The surface this binder covered is a stretch of greasy side chains bordered by acidic ones, on a response regulatory domain-containing protein from Cyanobacteriota. All structures and outcomes here came from computation, and none was measured in a lab.

Target sequence: MIYSTLSTDWECTLNPGQNKFDPRPLVLAVDDDLDNLELMSQILDLFGCSCLGTVDGKTTLAIIRDRLPDLILLDIRLPDIDGIELISQIKQDPKLVNIPIIAVTSLARPEDRKRILLAGFTDYICKPFNLDNLEITIRRHLH

The starting binder, 81 residues long: GERRRRILAKVRELQEQHARLSRQLFSMFLRHRNGITEDIDLDEFDYTDEDVRDFFQTRPYRQISNFMTRLIARHLARLPQ

In silico complex, binder last:
Amino acid sequence: MIYSTLSTDWECTLNPGQNKFDPRPLVLAVDDDLDNLELMSQILDLFGCSCLGTVDGKTTLAIIRDRLPDLILLDIRLPDIDGIELISQIKQDPKLVNIPIIAVTSLARPEDRKRILLAGFTDYICKPFNLDNLEITIRRHLH
Amino acid sequence: GERRRRILAKVRELQEQHARLSRQLFSMFLRHRNGITEDIDLDEFDYTDEDVRDFFQTRPYRQISNFMTRLIARHLARLPQ
Repeated sequence: MIYSTLSTDWECTLNPGQNKFDPRPLVLAVDDDLDNLELMSQILDLFGCSCLGTVDGKTTLAIIRDRLPDLILLDIRLPDIDGIELISQIKQDPKLVNIPIIAVTSLARPEDRKRILLAGFTDYICKPFNLDNLEITIRRHLH
Repeated sequence: GERRRRILAKVRELQEQHARLSRQLFSMFLRHRNGITEDIDLDEFDYTDEDVRDFFQTRPYRQISNFMTRLIARHLARLPQ
């Protein structure tokens, strides 16, 4: 039987976001829709993660360099930059290359998903979200 | 007009999302409570009124439902009276 953190929290157990030596993982979410970012922040809190959101692909790289998140959720259909182009820029930086980057996509075809992985994304999450799959995917790539 | 239609279409979308997330959370709650690891069909699962009442008191449900309710209300407030 595999436990999930969400299942453990059903008895209203508080999951403190910080202690003296094990802070909550930081997830950067990149999406041009503020409602989506706010919802993702709520969901990530349930999973025991901190969330930093940005709506702007142009500032995303600077934020990644400054904050060094433990994982990145990146909508590949950003209006100001192709998400695939952004991952290429991230992978060129030796300080950033090992941060897991999860594509957020509504693309369902196998060839689209293959293209995403070949572009260097660590994994993908399909919309509309399934909370079990979202938790499993995020936890697989957080240590 | 068109702005009103866009607002109402967004509200319907958010209401559907709220319902979908709530059903997923309830399935997760039932599986946790009953020690089940595989997916369940809520339409066939034998849950009780007490299960539903207990679920509504859980932190995951309250957090998501309160947020979705506030988000929907924000969009509705943009309609003319």

The binder's first and third helices lay across the target's W10, L39, L46 and L131, while its basic side chains reached toward acids such as D35, E38 and D132. Each variant was built on the best design so far, the current lead, and compared with it. Changes always refer to binder residues.

Taken on its own, M28V was predicted to disfavor binding strongly. The methionine, in the first helix, had rested against the target's L6, W10, L131 and D132. Valine kept only L6 and W10, which suggests it was too short to span the site.

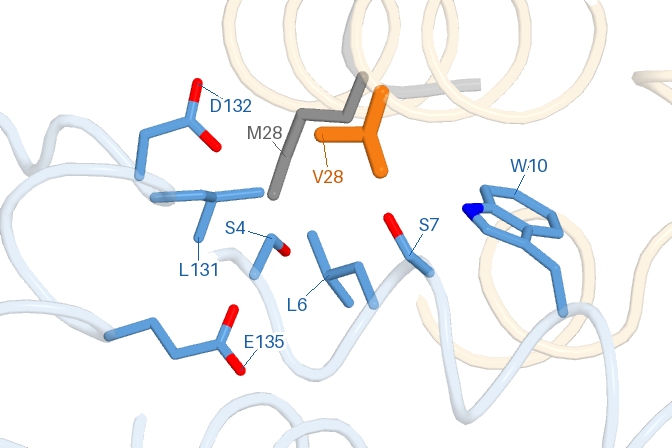
M28V near the target's L6, W10, L131 and D132, with the old side chain gray, the new one orange and target residues blue. Each close-up shows one of several predicted models, with close polar atoms joined by dashes; the text goes by what most predictions agree on, which may be fewer bonds.

With Q24A, R31Q and R74M in place, predicted binding was worse than the current lead's. Q24 had hydrogen-bonded to the backbone of the target's F129 and L131, R31 had formed a salt bridge with D132, and R74 had paired with D35 and E38. None of the replacements held a lasting contact, and the binder docked differently. The blame could not be assigned to any one change.

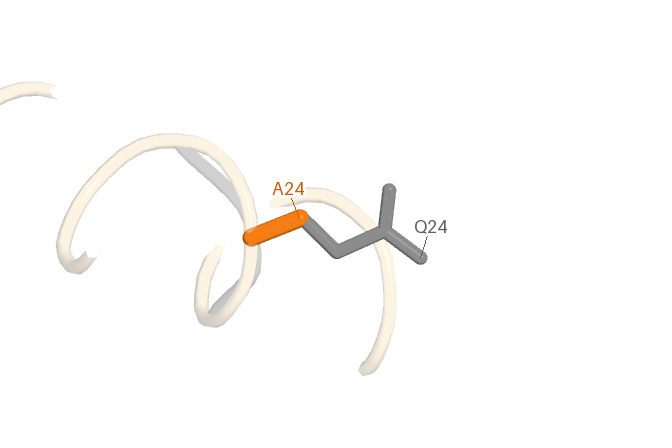
Q24A, with the old binder overlaid on the new placement.

The K10R variant performed on par with the current lead in the model. Lysine, early in the first helix, already paired with the target's D33 and D35. Arginine kept the charge and the pairing, and its extra packing against D35 brought no evident gain.

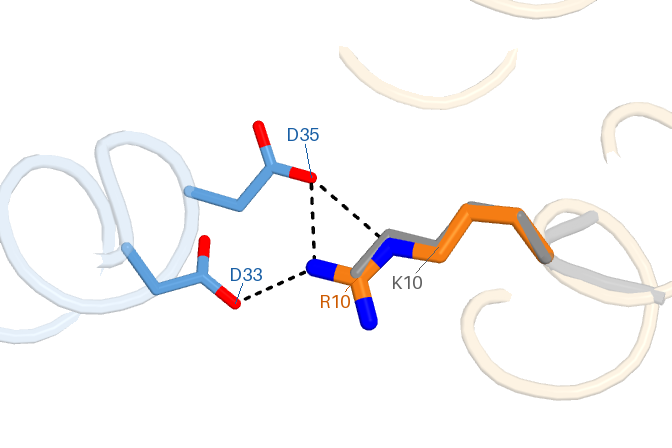
K10R beside the target's D33 and D35.

For M28W, M68W and R74H, the takeaway was a steep fall in predicted binding. No reliable complex emerged, so the new contacts are unknown. Bulky rings replaced the well-packed M28 and also M68, which had only grazed the target's L39, while R74 gave way to a shorter, mostly neutral residue. Crowding and lost charge are both plausible causes.

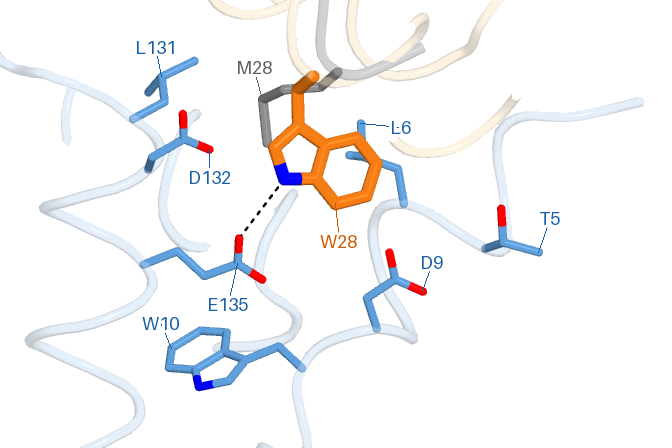
M28W with the target's L6, W10, L131 and D132.

By itself, R31A appeared to disfavor binding in the prediction. Alanine could not replace the salt bridge to the target's D132, and the binder settled in a different position. That charge pair probably helped locate the first helix.

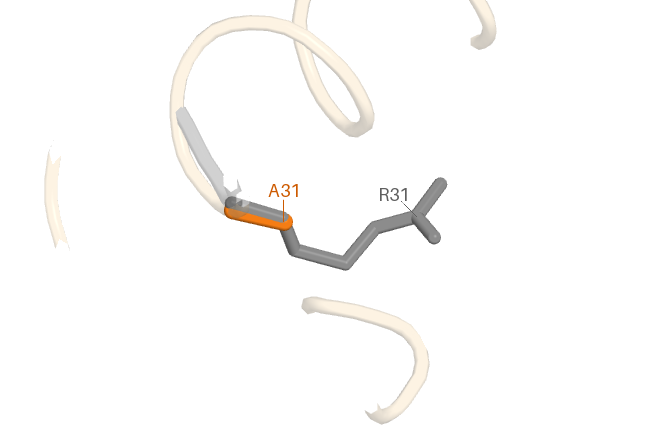
R31A, with the earlier binder superimposed on the new arrangement.

With Q57E, P60T and Q63L, the modelled binder engaged the target less well than the current lead. Position 57 had no stable contact either way. At the start of the third helix, threonine kept proline's packing on the target's W10 and L46, lost L6 and hydrogen-bonded to E11. The binder's H32 also gained a bond to T13. Leucine, however, lost Q63's hydrogen bonds to Q42 and D45 and its packing on L46, a plausible but unisolated cause of the decline.

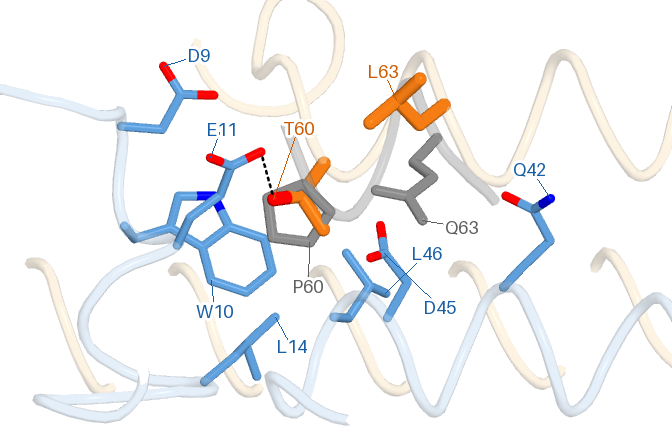
P60T and Q63L near the target's W10, E11, Q42, D45 and L46.

The M28E variant was computed to perform far worse than the current lead. Glutamate made no lasting contact, and the binder docked another way. A negative charge was probably unwelcome so near the target's D132 and E135, and methionine's packing was gone too.

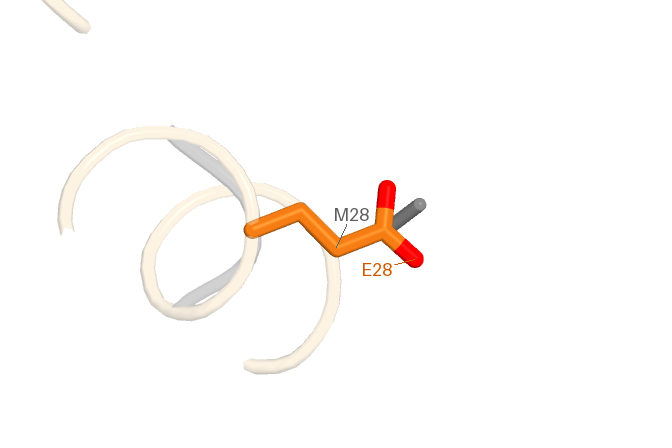
M28E, with the previous binder laid over the new docking position.

The verdict on I64V was that predicted binding deteriorated. Isoleucine, in the third helix, had nestled against the target's Q42 and L46. Valine, just one carbon smaller, only brushed L46, suggesting a fit with little slack.

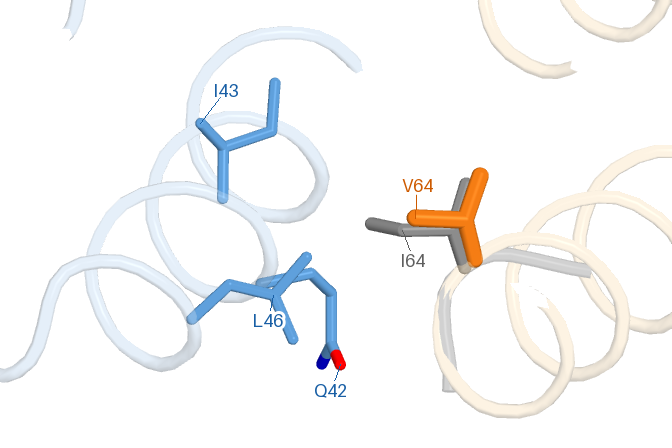
I64V facing the target's Q42, I43 and L46.

Taken together, T58S, F67H and R74M were predicted to disfavor binding heavily. Before, the loop residue T58 had touched the target's W10, F67 had covered E38, L39 and Q42, and R74 had paired with D35 and E38. The variant gave no trustworthy placement, leaving the separate effects of lost packing and lost charge unresolved.

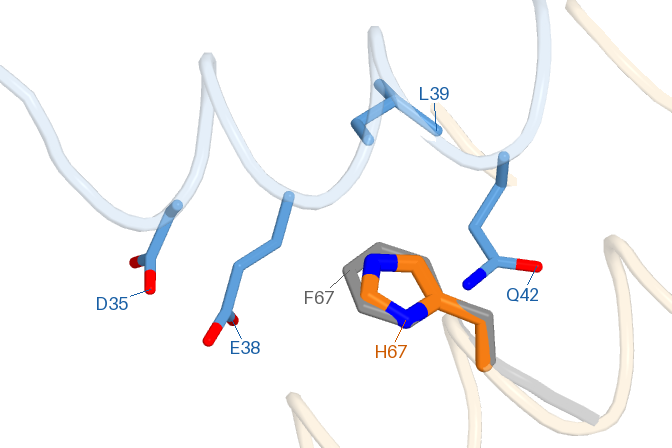
F67H by the target's D35, E38, L39 and Q42, with the variant overlaid on the earlier design's placement.

With Q63A, F67D and L71V in place, predicted engagement fell far below the current lead's. Again the model could not settle on a complex. These third-helix changes removed Q63's hydrogen-bonding group, shortened the leucine that lay against the target's D35, and put an acid where F67 had met E38. Any of them could have contributed.

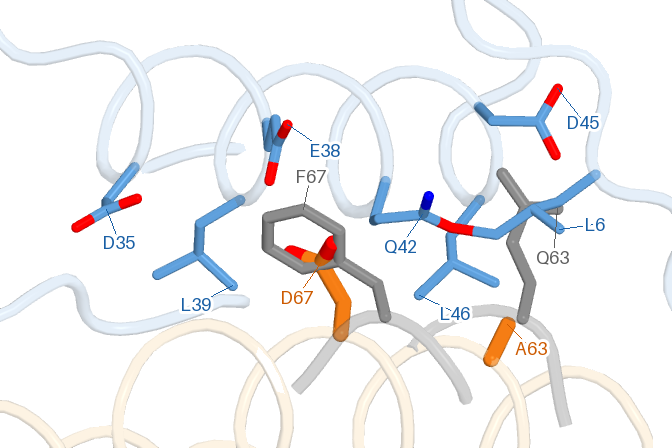
F67D and Q63A near the target's E38, L39, Q42, D45 and L46.

Against the target, the I64Y variant performed far worse than the current lead in the model. Tyrosine lost isoleucine's contacts with the target's Q42 and L46, and the binder took up a different position. Since valine had also fallen short, this spot seemed to need a particular size and shape.

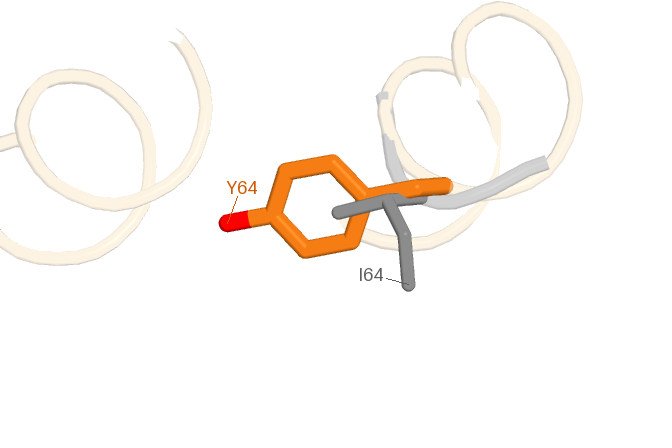
I64Y, with the old binder superimposed on the new placement.

For L21T, R59L and L71S, the upshot was much weaker predicted binding. L21 had sat against the target's L39 and L131, whereas threonine scarcely reached L131. Leucine at 59 gave up a salt bridge with D9 for a glancing touch on T13, and serine at 71 traded packing on D35 for a hydrogen bond. The binder's M28 also lost D132, and R74 lost E38, so the loosening spread beyond the changed positions.

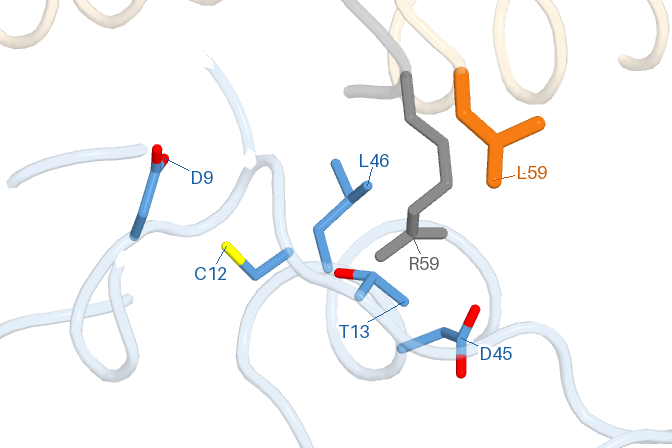
R59L among the target's D9, C12, T13, D45 and L46.

As a group, R3E, A19L and P80N were predicted to favor binding, and this variant became the current lead. None of these positions, two in the first helix and one at the end of the third, held a stable target contact before or after. The contacts therefore do not explain the gain, and no single change can be credited.

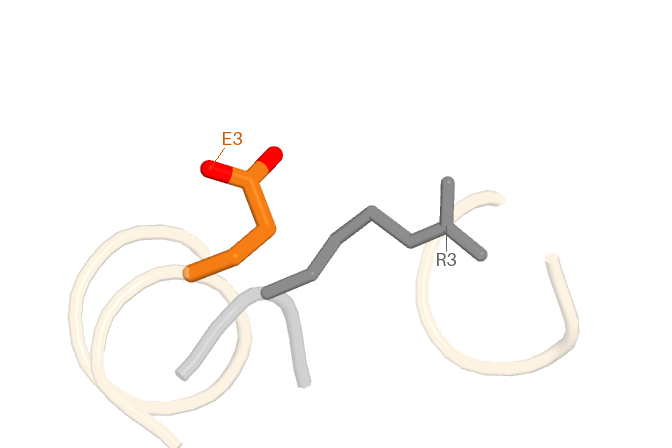
R3E, with no target residue near enough to draw.

With M28R added, the modelled binder engaged the target better than the current lead and took its place. Methionine's packing on the target's L6, W10, L131 and D132 gave way to salt bridges with D132 and E135. These apparently outweighed the lost packing, along with the binder's F55 leaving W10 and its D39 coming close to the like-charged D132. Beside the valine and glutamate results, this suggests that both reach and charge mattered here.

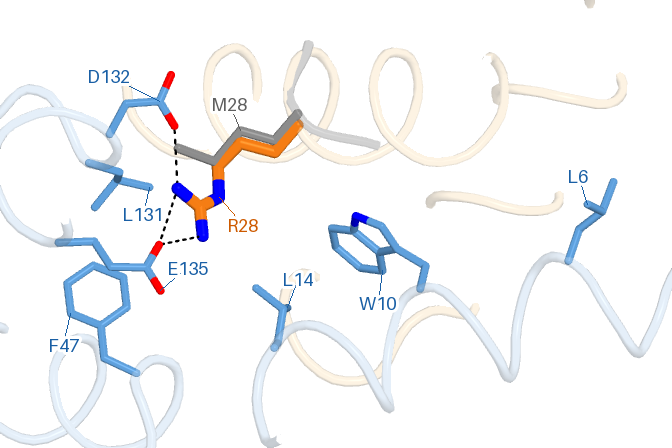
M28R with the target's W10, L131, D132 and E135.

Tried on this new background, the K10R variant was computed to perform about as well as the current lead. Lysine now only skimmed the target's D33 and D35. Arginine restored the salt bridges and leaned on D35, yet brought no clear benefit, so lysine stayed.

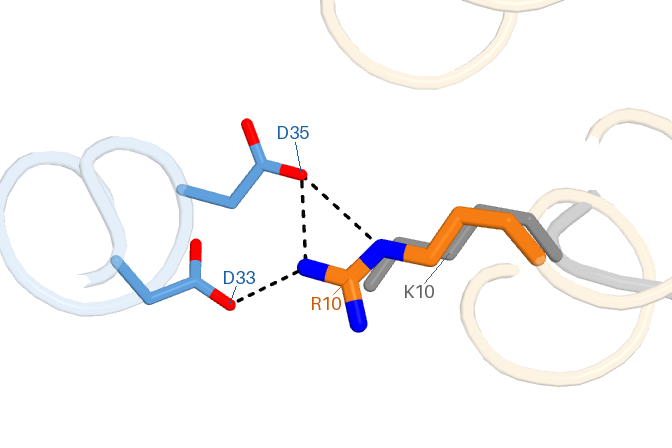
K10R near the target's D33 and D35.

The takeaway for Q24A alone was a sharp drop in predicted binding. Alanine still touched the target's L131 but lost the packing on N130 and the hydrogen bonds to the F129 and L131 backbone. The binder's I64 also slipped off Q42. Glutamine's amide likely anchored the first helix by satisfying exposed backbone groups, which a methyl group cannot do.

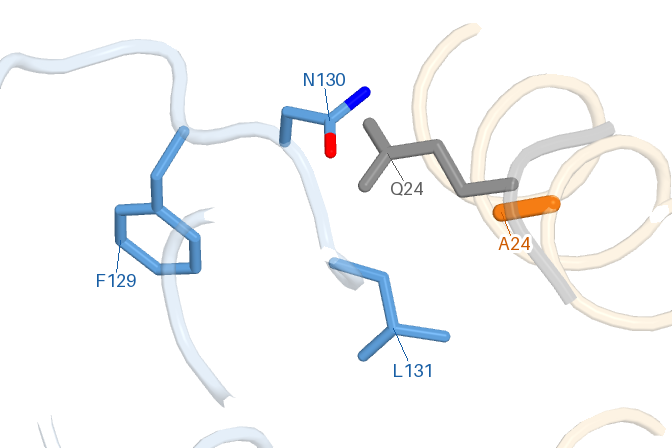
Q24A beside the target's F129, N130 and L131.

On its own, R28Y was predicted to disfavor binding. Tyrosine packed against the target's L6, W10, L131 and D132 and hydrogen-bonded to D132 and the L131 backbone, while the binder shifted. That fuller set of contacts apparently could not replace arginine's salt bridges to D132 and E135.

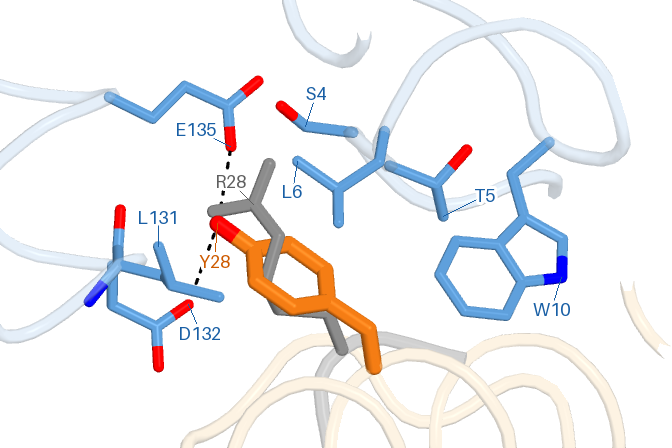
R28Y among the target's L6, W10, L131, D132 and E135.

With F67L in place, predicted engagement matched the current lead's, and the change was not kept. Leucine covered the target's E38, L39 and Q42 as phenylalanine had, so an aromatic ring seemed dispensable. The binder's M68 gained packing on L39, while Q63 lost its bond to Q42's backbone and I64 lost its contact with Q42.

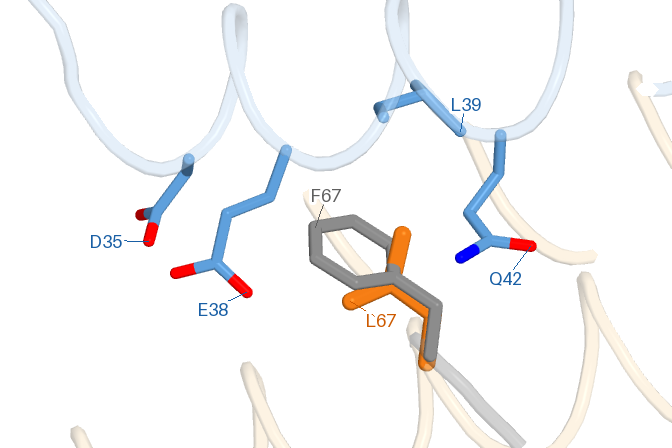
F67L against the target's D35, E38, L39 and Q42.

The best design overall carried R3E, A19L, M28R and P80N. It was predicted to bind far better than the start, with a confidently modelled interface.

Final binder: GEERRRILAKVRELQEQHLRLSRQLFSRFLRHRNGITEDIDLDEFDYTDEDVRDFFQTRPYRQISNFMTRLIARHLARLNQ

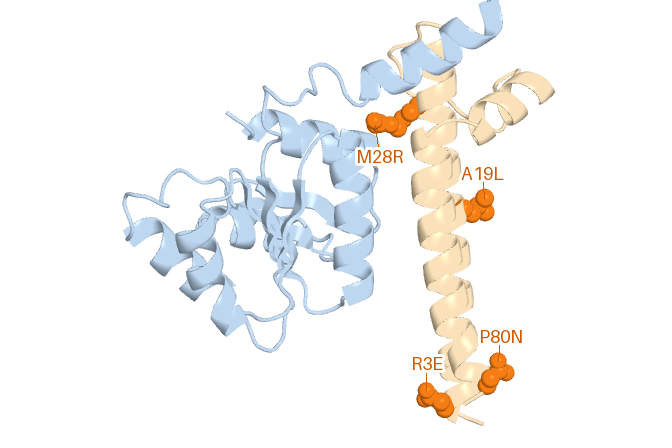
The whole final complex, with the target pale blue, the binder pale orange and side chains that differ from the start as orange spheres.

For this target, the predictions favor well-fitted hydrophobic packing bordered by positive charge. On the binder's first helix, they favor glutamine at 24 to bond with the target's backbone, arginine at 28 for D132 and E135, and arginine at 31 for D132. On the third, they favor isoleucine at 64 against Q42 and L46, with phenylalanine or leucine at 67 over L39. Lysine and arginine served equally at 10.

The binder's L21 on the target's L39 and L131, P60 on W10 and L46, Q63 bonding to Q42 and D45, and R74 pairing with D35 and E38 also look worth keeping, though they were only changed in combination. The predictions argue against an acid or a short side chain at 28, trimming 24 or 31 to alanine, and either shrinking 64 to valine or enlarging it to tyrosine.